A proline in a short loop, with an asparagine beside it, marks this site on the toxin CcdB from Sphingomonadales. Nearby lie hydrophobic strand residues and a pair of helical aspartates. The binder is an antibody Fv with a heavy chain (HC) and a light chain (LC). Every structure, and every gain, loss or tie reported here, is computed rather than measured.

Target sequence: MARFGVYLLPNGGLVLDCQSDHVDNVGTRLVVPLLPPDDMPAGLPALHPCFDIEGKRLMMATHLAGAVHSRLLKQPVSMLHHHQDRIMRALDILLTGF

Starting design: VH: DVQLQESGPSLVKPSQTLSLTCSVTGDSVTNRSWSWIRKFPGNRLEYMGYVDVEGDTDYNPSLKSRISITRDTSKNQYYLDLNSVTTEDTATYYCANFSGRYWGQGTLVTVSA VL: DIVLTQSPATLSVTPGNSVSLSCRASQSVSFLFHWYQQKSHESPRLLIKYASIRVSGIPSRFSGSGSGTDFTLSINSVETEDFGMYFCQQTFDLPATFGGGTKLEIK

The predicted pose of the binder on its target:
């Protein structure tokens, strides 16, 4: 598991790993679900950024951020390092309002 | 469209192994995580375990030494083996993908002497 | 194991009225919480994933809310085809567990 990795959960859902790689021994990772935009039609652009992931347009559902057990995060299907500023902006909005 | 169907015996004697097959159509058995779930008399649901897309398994600890879930990619099937059954294993057994989007019809298995 | 406690065990409702079903987890389950319907002689049907996300094909009269330990399924204007059992499920900690169910029946 790695920060900004996109992982397939057993349920077929995609999640974005947002946790620092320096905090990797606590047994869980902080993740955000990635959902089709139609599931979240009234999103705020900076809070709910969209990304192209494996040919699909997916929205970061930042308000659903939560923990998952690390053993559910095996091999990433994609990496979003190049979007780190947009991802961190969304998390900052969630956590601080700015 | 993904469809699942359970097959196997409806009656098993105590101490024997309960073996069920789930046939998958509409998707490859390697593309999803696949589960076994059972419903006891009285409407209690129990999650038994799953096999993931890489073929790794995760089992309910209450069943740990008795359960095996396997798959056969050439037949597009996955299987439940439950060893050393007792009458307490009498239930309706369902195959389902892990998300719970797709379910088989369920098969009643009675454990009786 | 995480215990999910559903209440009430039975709800009697006249079609057209609205209801809420409660599920409480023995510890936080994050967003990994889901609702199912099971009608007589049918397999379970996933209604809501991640506490609040309605699955494709599920009527808009169904909605889910809550987080952490306290979750609610709401059915606005119950229809006759809605009668049956409702189960909550968590997939945060393994083994995944289900609640004991709420029976929705005609008043």
């Amino acid at each position: 598991m790695a920060r900004f990795g996109v992982y397939l959960l057993p349920n077929g859902g995609l999640v974005l790993d947002c946790q620092s790689d320096h905090v990797d021994n606590v047994g869980t990772r902080l993740v955000v679900p990635l959902l089709p935009p139609d599931d979240m039609p009234a999103g705020l652009p900076a809070l709910h950024p969209c990304f192209d992931i494996e040919g699909k347009r997916l929205m970061m559902a930042t308000h659903l951020a939560g923990a998952v057990h690390s053993r559910l995060l095996k091999q990433p299907v994609s990496m979003l390092h190049h979007h780190q500023d947009r991802i961190m902006r969304a998390l900052d909005i969630l956590l601080t309002g700015f | 469209d993904v469809q699942l169907q359970e097959s196997g015996p409806s009656l098993v004697k105590p101490s024997q192994t309960l073996s069920l097959t789930c046939s998958v159509t509409g998707d490859s058995v390697t593309n999803r995580s696949w589960s076994w779930i059972r419903k006891f008399p009285g409407n209690r649901l129990e999650y038994m375990g799953y096999v993931d897309v890489e073929g790794d398994t995760d089992y309910n600890p209450s069943l740990k030494s008795r359960i095996s879930i396997t798959r056969d990619t050439s037949k597009n099937q996955y299987y439940l083996d439950l060893n050393s059954v007792t009458t307490e294993d009498t239930a309706t057994y369902y195959c389902a993908n892990f998300s719970g989007r797709y379910w088989g019809q369920g098969t009643l298995v009675t454990v009786s002497a | 194991d995480i215990v999910l406690t559903q209440s009430p065990a039975t709800l009697s409702v006249t079609p057209g009225n609205s209801v809420s079903l409660s599920c409480r987890a023995s510890q936080s389950v994050s967003f990994l919480f889901h609702w199912y319907q099971q009608k007589s002689h049918e397999s379970p049907r996933l209604l809501i994933k991640y506490a609040s996300i309605r699955v494709s094909g599920i009527p808009s009269r169904f909605s889910g809310s809550g987080s952490g330990t306290d979750f609610t399924l709401s059915i606005n204007s119950v229809e006759t085809e809605d009668f049956g059992m409702y189960f909550c499920q968590q997939t945060f900690d393994l083994p995944a567990t289900f609640g004991g169910g709420t029976k929705l029946e005609i008043k």

Numbering runs sequentially along each chain, not by an antibody scheme. Binder residues carry HC or LC, and unlabelled residues belong to the target. Each round edits the parent, the best design up to that point.

Round 1 makes LC F31V in CDR-L1, where the phenylalanine lies against Val31, Pro33, Gly66 and Val68. With this edit, the binder is expected to bind far less tightly. No reliable binding geometry emerges. Valine is still hydrophobic, but probably too short to span the patch that the ring covers.

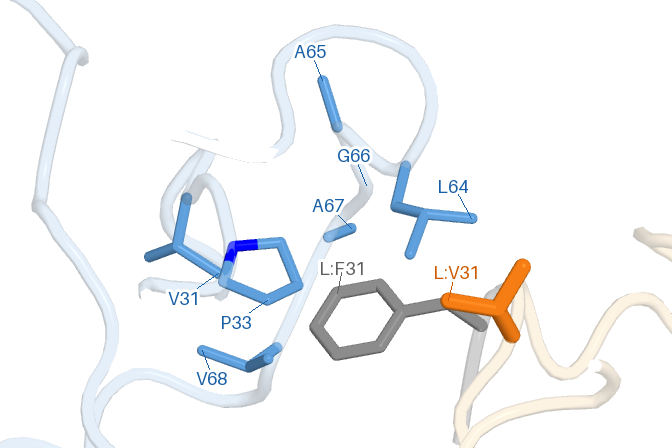
LC F31V laid onto the parent's pose near Val31, Pro33, Gly66 and Val68, with the old side chain gray, the new one orange and target residues blue. Only one of the repeated predictions is pictured each time, with dashes for its possible hydrogen bonds; the discussion ignores those that don't recur across predictions.

Round 2 combines HC D56W and HC F98W. The CDR-H2 aspartate forms a salt bridge with Lys74, and the CDR-H3 phenylalanine rests on Pro10 and Asn11. The pair seems to diminish predicted affinity sharply, leaving the complex poorly defined. The lost charge pair or crowding at the proline loop could be responsible.

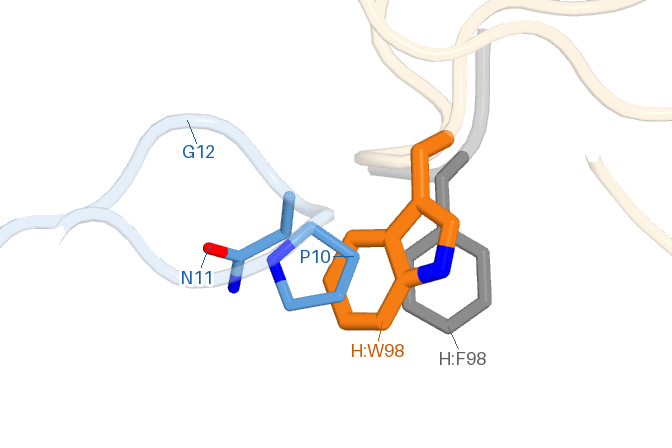
HC F98W laid onto the parent's pose beside Pro10, Asn11 and Gly12.

Round 3 introduces LC L32D and LC Y50P. The leucine touches Val68, while the CDR-L2 tyrosine hydrogen-bonds to Asn11 and covers Pro33 and Leu35. Predicted affinity falls steeply relative to the parent, and the binder cannot be placed with confidence. A carboxylate is likely a poor neighbor for valine, and proline supplies neither an aromatic face nor a hydroxyl.

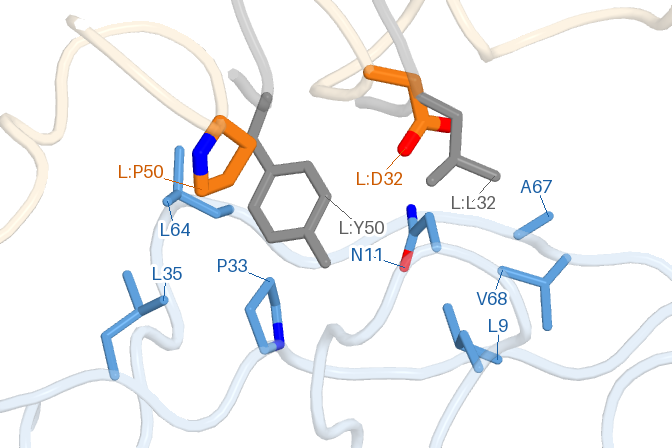
LC Y50P and LC L32D near Asn11, Pro33, Leu35 and Val68.

Round 4 pairs HC D58E, at a CDR-H2 salt bridge to Arg71, with HC F98N, at the ring on Pro10 and Asn11. With these edits, the binder is expected to bind more tightly, and the variant becomes the parent. HC Asn98 keeps both contacts and adds a hydrogen bond to the Pro10 backbone. HC Glu58 finds no lasting partner, and HC Ser99 and LC Tyr50 loosen their hold on Asn11. The new backbone bond is a plausible source of the gain, though neither edit is tested alone.

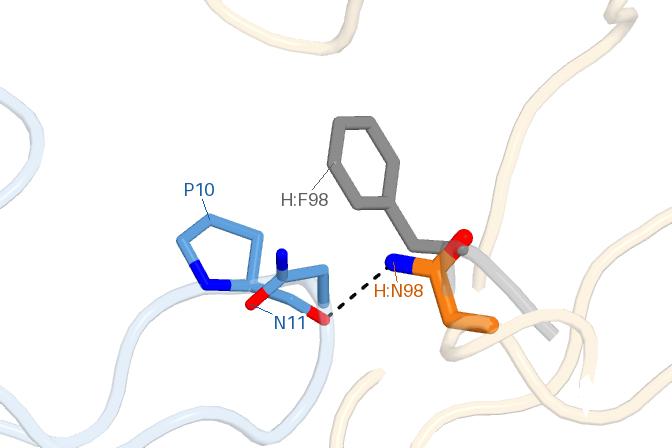
HC F98N beside Pro10 and Asn11.

Round 5 makes LC Y50M and LC F92Q, replacing the rings that meet Pro33 and Leu35 and, from CDR-L3, His69. The edits seem to diminish affinity greatly in the prediction, which settles on no dependable arrangement. Flexible side chains may substitute poorly for flat aromatic surfaces at either position.

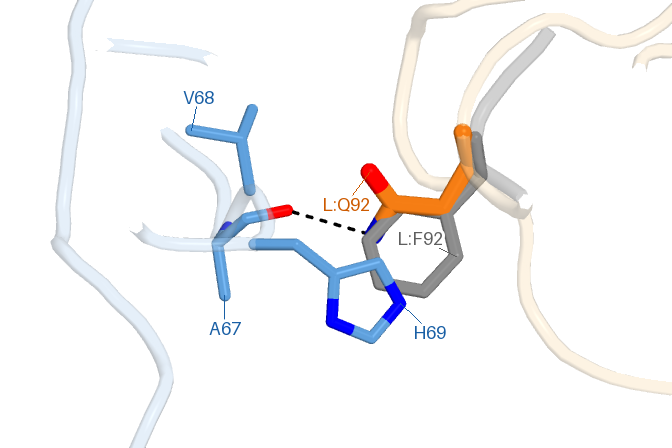
LC F92Q near Ala67, Val68 and His69.

Round 6 tests LC A96F in CDR-L3, where the alanine has no steady contact with the target. Computed affinity is roughly maintained, and the parent stays. The new ring reaches Pro10, HC Ser99 gains a backbone-to-backbone hydrogen bond with Asn11, LC Thr91 meets Asn11, and LC Ile53 meets Asp39. LC Asp93 loses its hydrogen bond to His69, which may offset these additions.

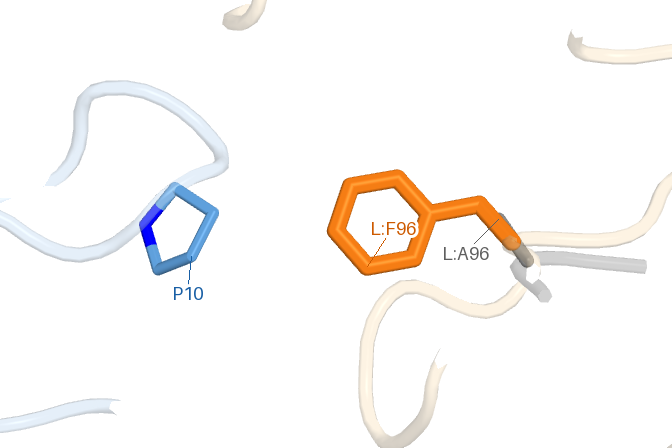
LC A96F beside Pro10.

Round 7 combines HC S99V and LC T91V, at two small hydroxyl-bearing residues that only graze Asn11. With both edits, the binder is expected to bind much less tightly, and its placement becomes uncertain. Such light contacts do not explain so large a loss, although valines may suit the polar surroundings of the asparagine poorly.

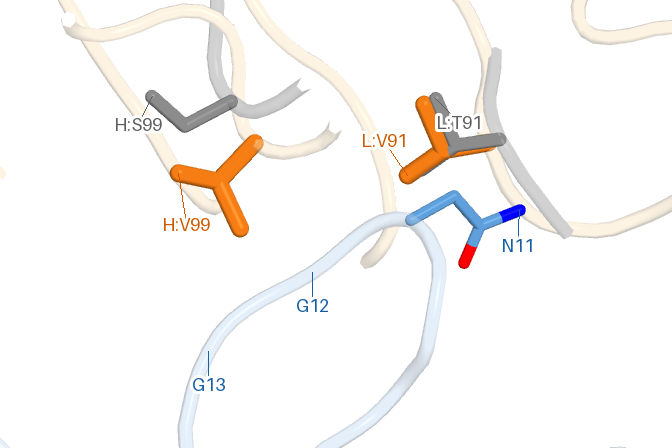
HC S99V and LC T91V near Asn11, Gly12 and Gly13.

Round 8 makes LC F31R, LC L32Q and LC Y50F. The phenylalanine covers the patch around Val31 and Val68, the leucine brushes Leu9, Asn11 and Val68, and the tyrosine lies on Pro33 and Leu35. The set seems to diminish modelled affinity severely, with no trustworthy complex. Losing the ring at LC position 31 could suffice, as in round 1, so the mild tyrosine edit cannot be judged separately.

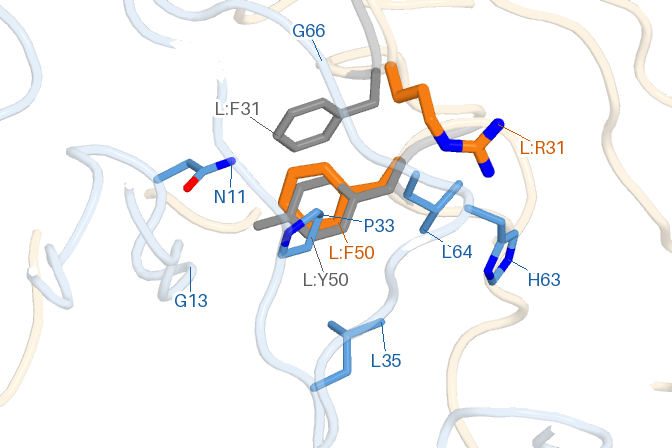
LC Y50F and LC F31R laid onto the parent's pose near Asn11, Pro33, Leu35, Leu64 and Gly66.

Round 9 brings together HC S33Y, HC V53P and LC I53V. The CDR-H1 serine skims Pro10, the CDR-H2 valine skims Leu8, and the CDR-L2 isoleucine contacts Leu35, Met40 and Leu64. Predicted affinity increases over the parent, and all three edits are carried forward. HC Tyr33 extends across Leu8, Leu9 and Pro10, whereas HC Pro53 makes no stable contact and LC Val53 retains only Leu35. Broader coverage of the leucines and proline is the likeliest benefit, but it is not isolated.

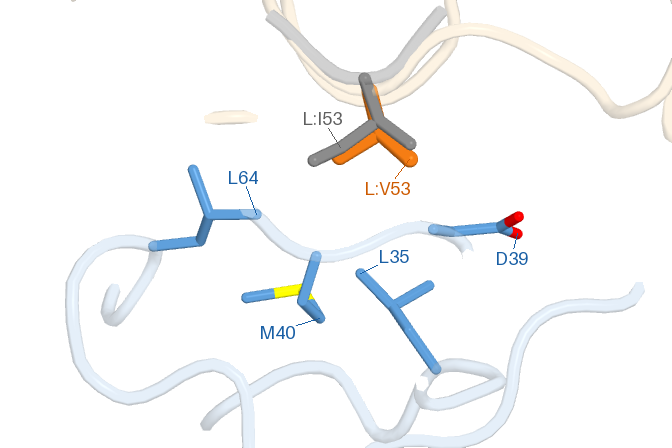
LC I53V near Leu35, Asp39, Met40 and Leu64.

Round 10 tests HC Y33F, removing the hydroxyl from the ring on Leu8, Leu9 and Pro10. With this edit, the binder is expected to bind about as tightly, and the parent is retained. Phenylalanine touches the same residues, suggesting that the hydroxyl contributes little.

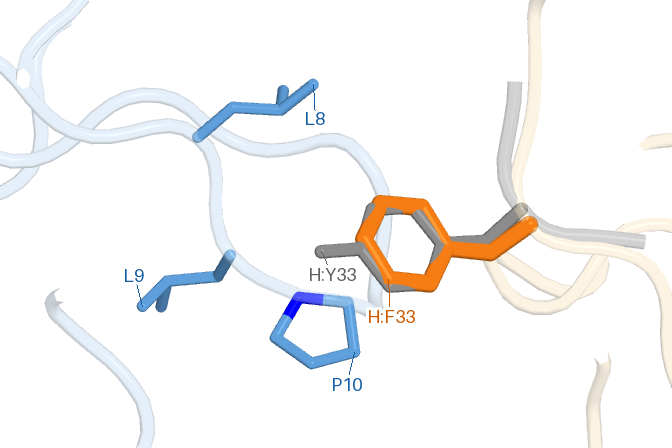
HC Y33F against Leu8, Leu9 and Pro10.

Round 11 combines HC E54D in CDR-H2 with LC A96F, at positions that both lack a persistent target contact. The pair seems to enhance predicted affinity and gives the next parent. HC Asp54 remains unengaged, while LC Phe96 meets Pro10 and Asn11. HC Asn98 gains contact with Asn11, HC Ser99 bonds to its backbone, and LC Val53 reaches Asp39, although the bond from LC Asp93 to His69 is lost. A closer fit around the loop may explain the gain. Because LC A96F alone was neutral in round 6, the benefit may depend on HC E54D or on the edits from round 9.

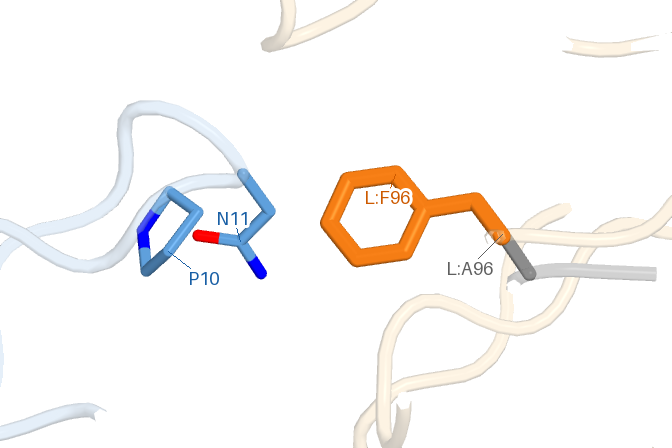
LC A96F beside Pro10 and Asn11.

Round 12 makes LC K49Y at a framework lysine that forms a salt bridge with Asp39. Computed affinity increases relative to the parent, and the edit is kept. The tyrosine hydrogen-bonds to Asp39 and lies against both it and Leu35, while HC Arg101 takes over the salt bridge. LC Ser56 reaches Asp38. LC Tyr50 leaves Leu35 and regains its bond to Asn11, as LC Thr91 loses its own, and LC Asp93 slips off His69. The edit probably helps by adding nonpolar contact while Asp39 keeps a positive partner.

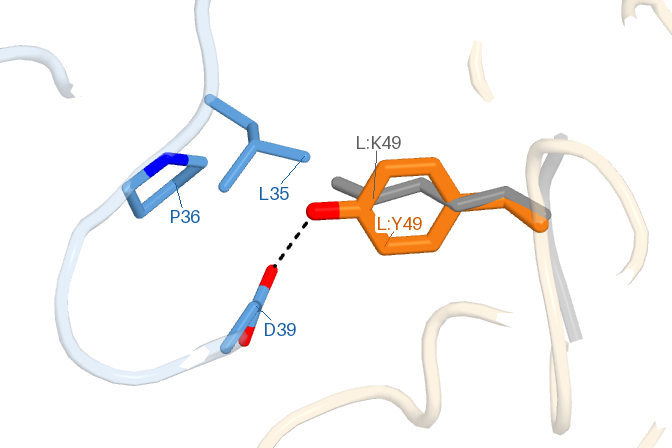
LC K49Y near Leu35, Pro36 and Asp39.

Round 13 pairs HC S99A with LC S30R. The HC serine bonds to Asn11 backbone to backbone, and the LC serine, in CDR-L1, hydrogen-bonds to the Ala67 backbone. With these edits, the binder is expected to bind less tightly. HC Ala99 preserves its bond and adds contact with Gly12, but LC Arg30 merely brushes Ala67. LC Phe31 loses Val31, LC Tyr50 and LC Phe96 lose their links to Asn11, and HC Arg32 approaches the like-charged Lys56. The bulky new arginine is the more likely cause, though the edits are not separated.

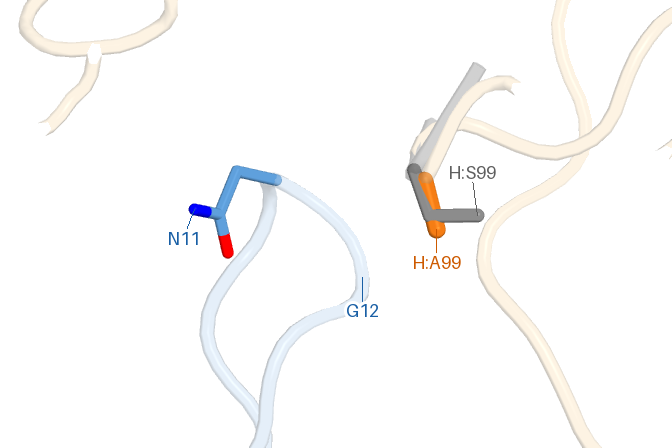
HC S99A beside Asn11 and Gly12.

Round 14 tests HC Y33K at the tyrosine covering Leu8, Leu9 and Pro10. The edit seems to leave predicted affinity intact, and the parent is unchanged. Lysine keeps Leu8 and Pro10, LC Leu32 picks up Leu9, and LC Tyr50 loses its bond to Asn11. The hydrocarbon stretch of lysine apparently stands in for the ring, so reach may matter more here than aromaticity.

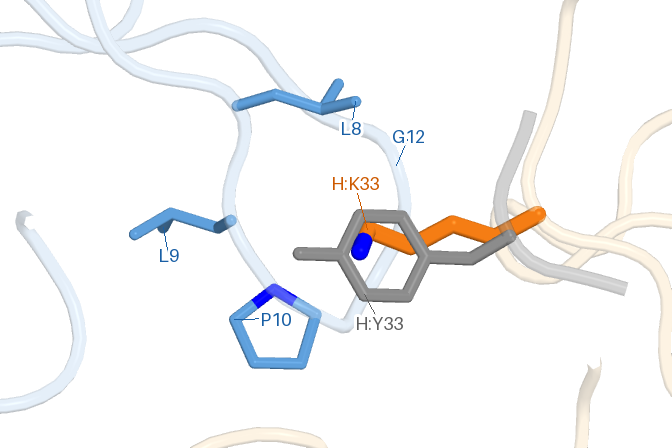
HC Y33K near Leu8, Leu9, Pro10 and Gly12.

Round 15 combines HC R101E, at the CDR-H3 arginine paired with Asp39, and LC T91N, at the threonine against Asn11. Predicted affinity decreases relative to the parent. LC Asn91 still touches Asn11, but HC Glu101 has no steady partner. Contacts from LC Tyr49 to Leu35, LC Ser56 to Asp38 and HC Asn98 to Asn11 disappear, while HC Asp52 pairs with Lys74 and LC Asp93 returns to His69. Reversing the charge that faces the aspartates is the probable cause, although it is not tested alone.

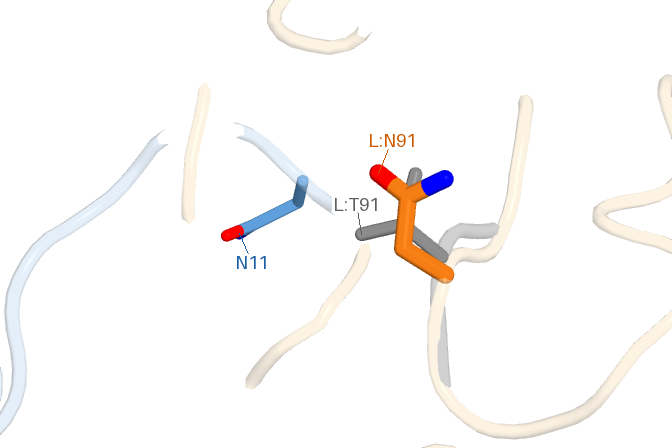
LC T91N beside Asn11.

The best design overall comes from round 12. It carries HC S33Y, V53P, E54D, D58E and F98N, with LC K49Y, I53V and A96F. It is predicted to bind far more tightly than the start, through a confidently modelled interface.

Final design: VH: DVQLQESGPSLVKPSQTLSLTCSVTGDSVTNRYWSWIRKFPGNRLEYMGYVDPDGDTEYNPSLKSRISITRDTSKNQYYLDLNSVTTEDTATYYCANNSGRYWGQGTLVTVSA VL: DIVLTQSPATLSVTPGNSVSLSCRASQSVSFLFHWYQQKSHESPRLLIYYASVRVSGIPSRFSGSGSGTDFTLSINSVETEDFGMYFCQQTFDLPFTFGGGTKLEIK

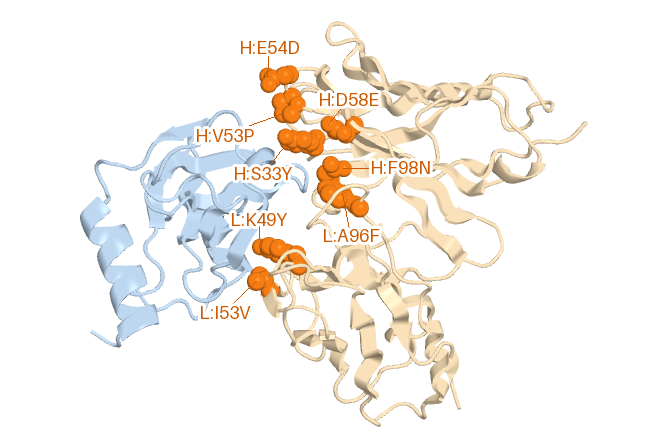
The whole final complex, with the target pale blue, the binder pale orange and side chains that differ from the start as orange spheres.

The predictions favor a binder that surrounds Pro10 and Asn11 with both packing and hydrogen bonds. HC Asn98 and HC Ser99 engage the loop's backbone, HC Tyr50 and LC Phe96 supply rings, and HC position 33 accepts tyrosine, phenylalanine or lysine. The patch formed by Val31, Pro33, Gly66 and Val68 favors a large hydrophobic side chain such as LC Phe31, flanked by a small hydrogen-bonding LC Ser30. At Leu35 and Asp39, the preferred arrangement is LC Tyr49 with a positive charge at HC position 101. LC Tyr50 and LC Phe92, on Pro33 and His69, appear worth keeping, although they were only replaced alongside other edits.

The clearest change to avoid is shrinking LC Phe31. On the weaker evidence of combined edits, the predictions also disfavor an acid facing Asp39, bulk at LC position 30 or HC position 98, polar replacements for LC Leu32, and valines in place of the small polar residues beside Asn11.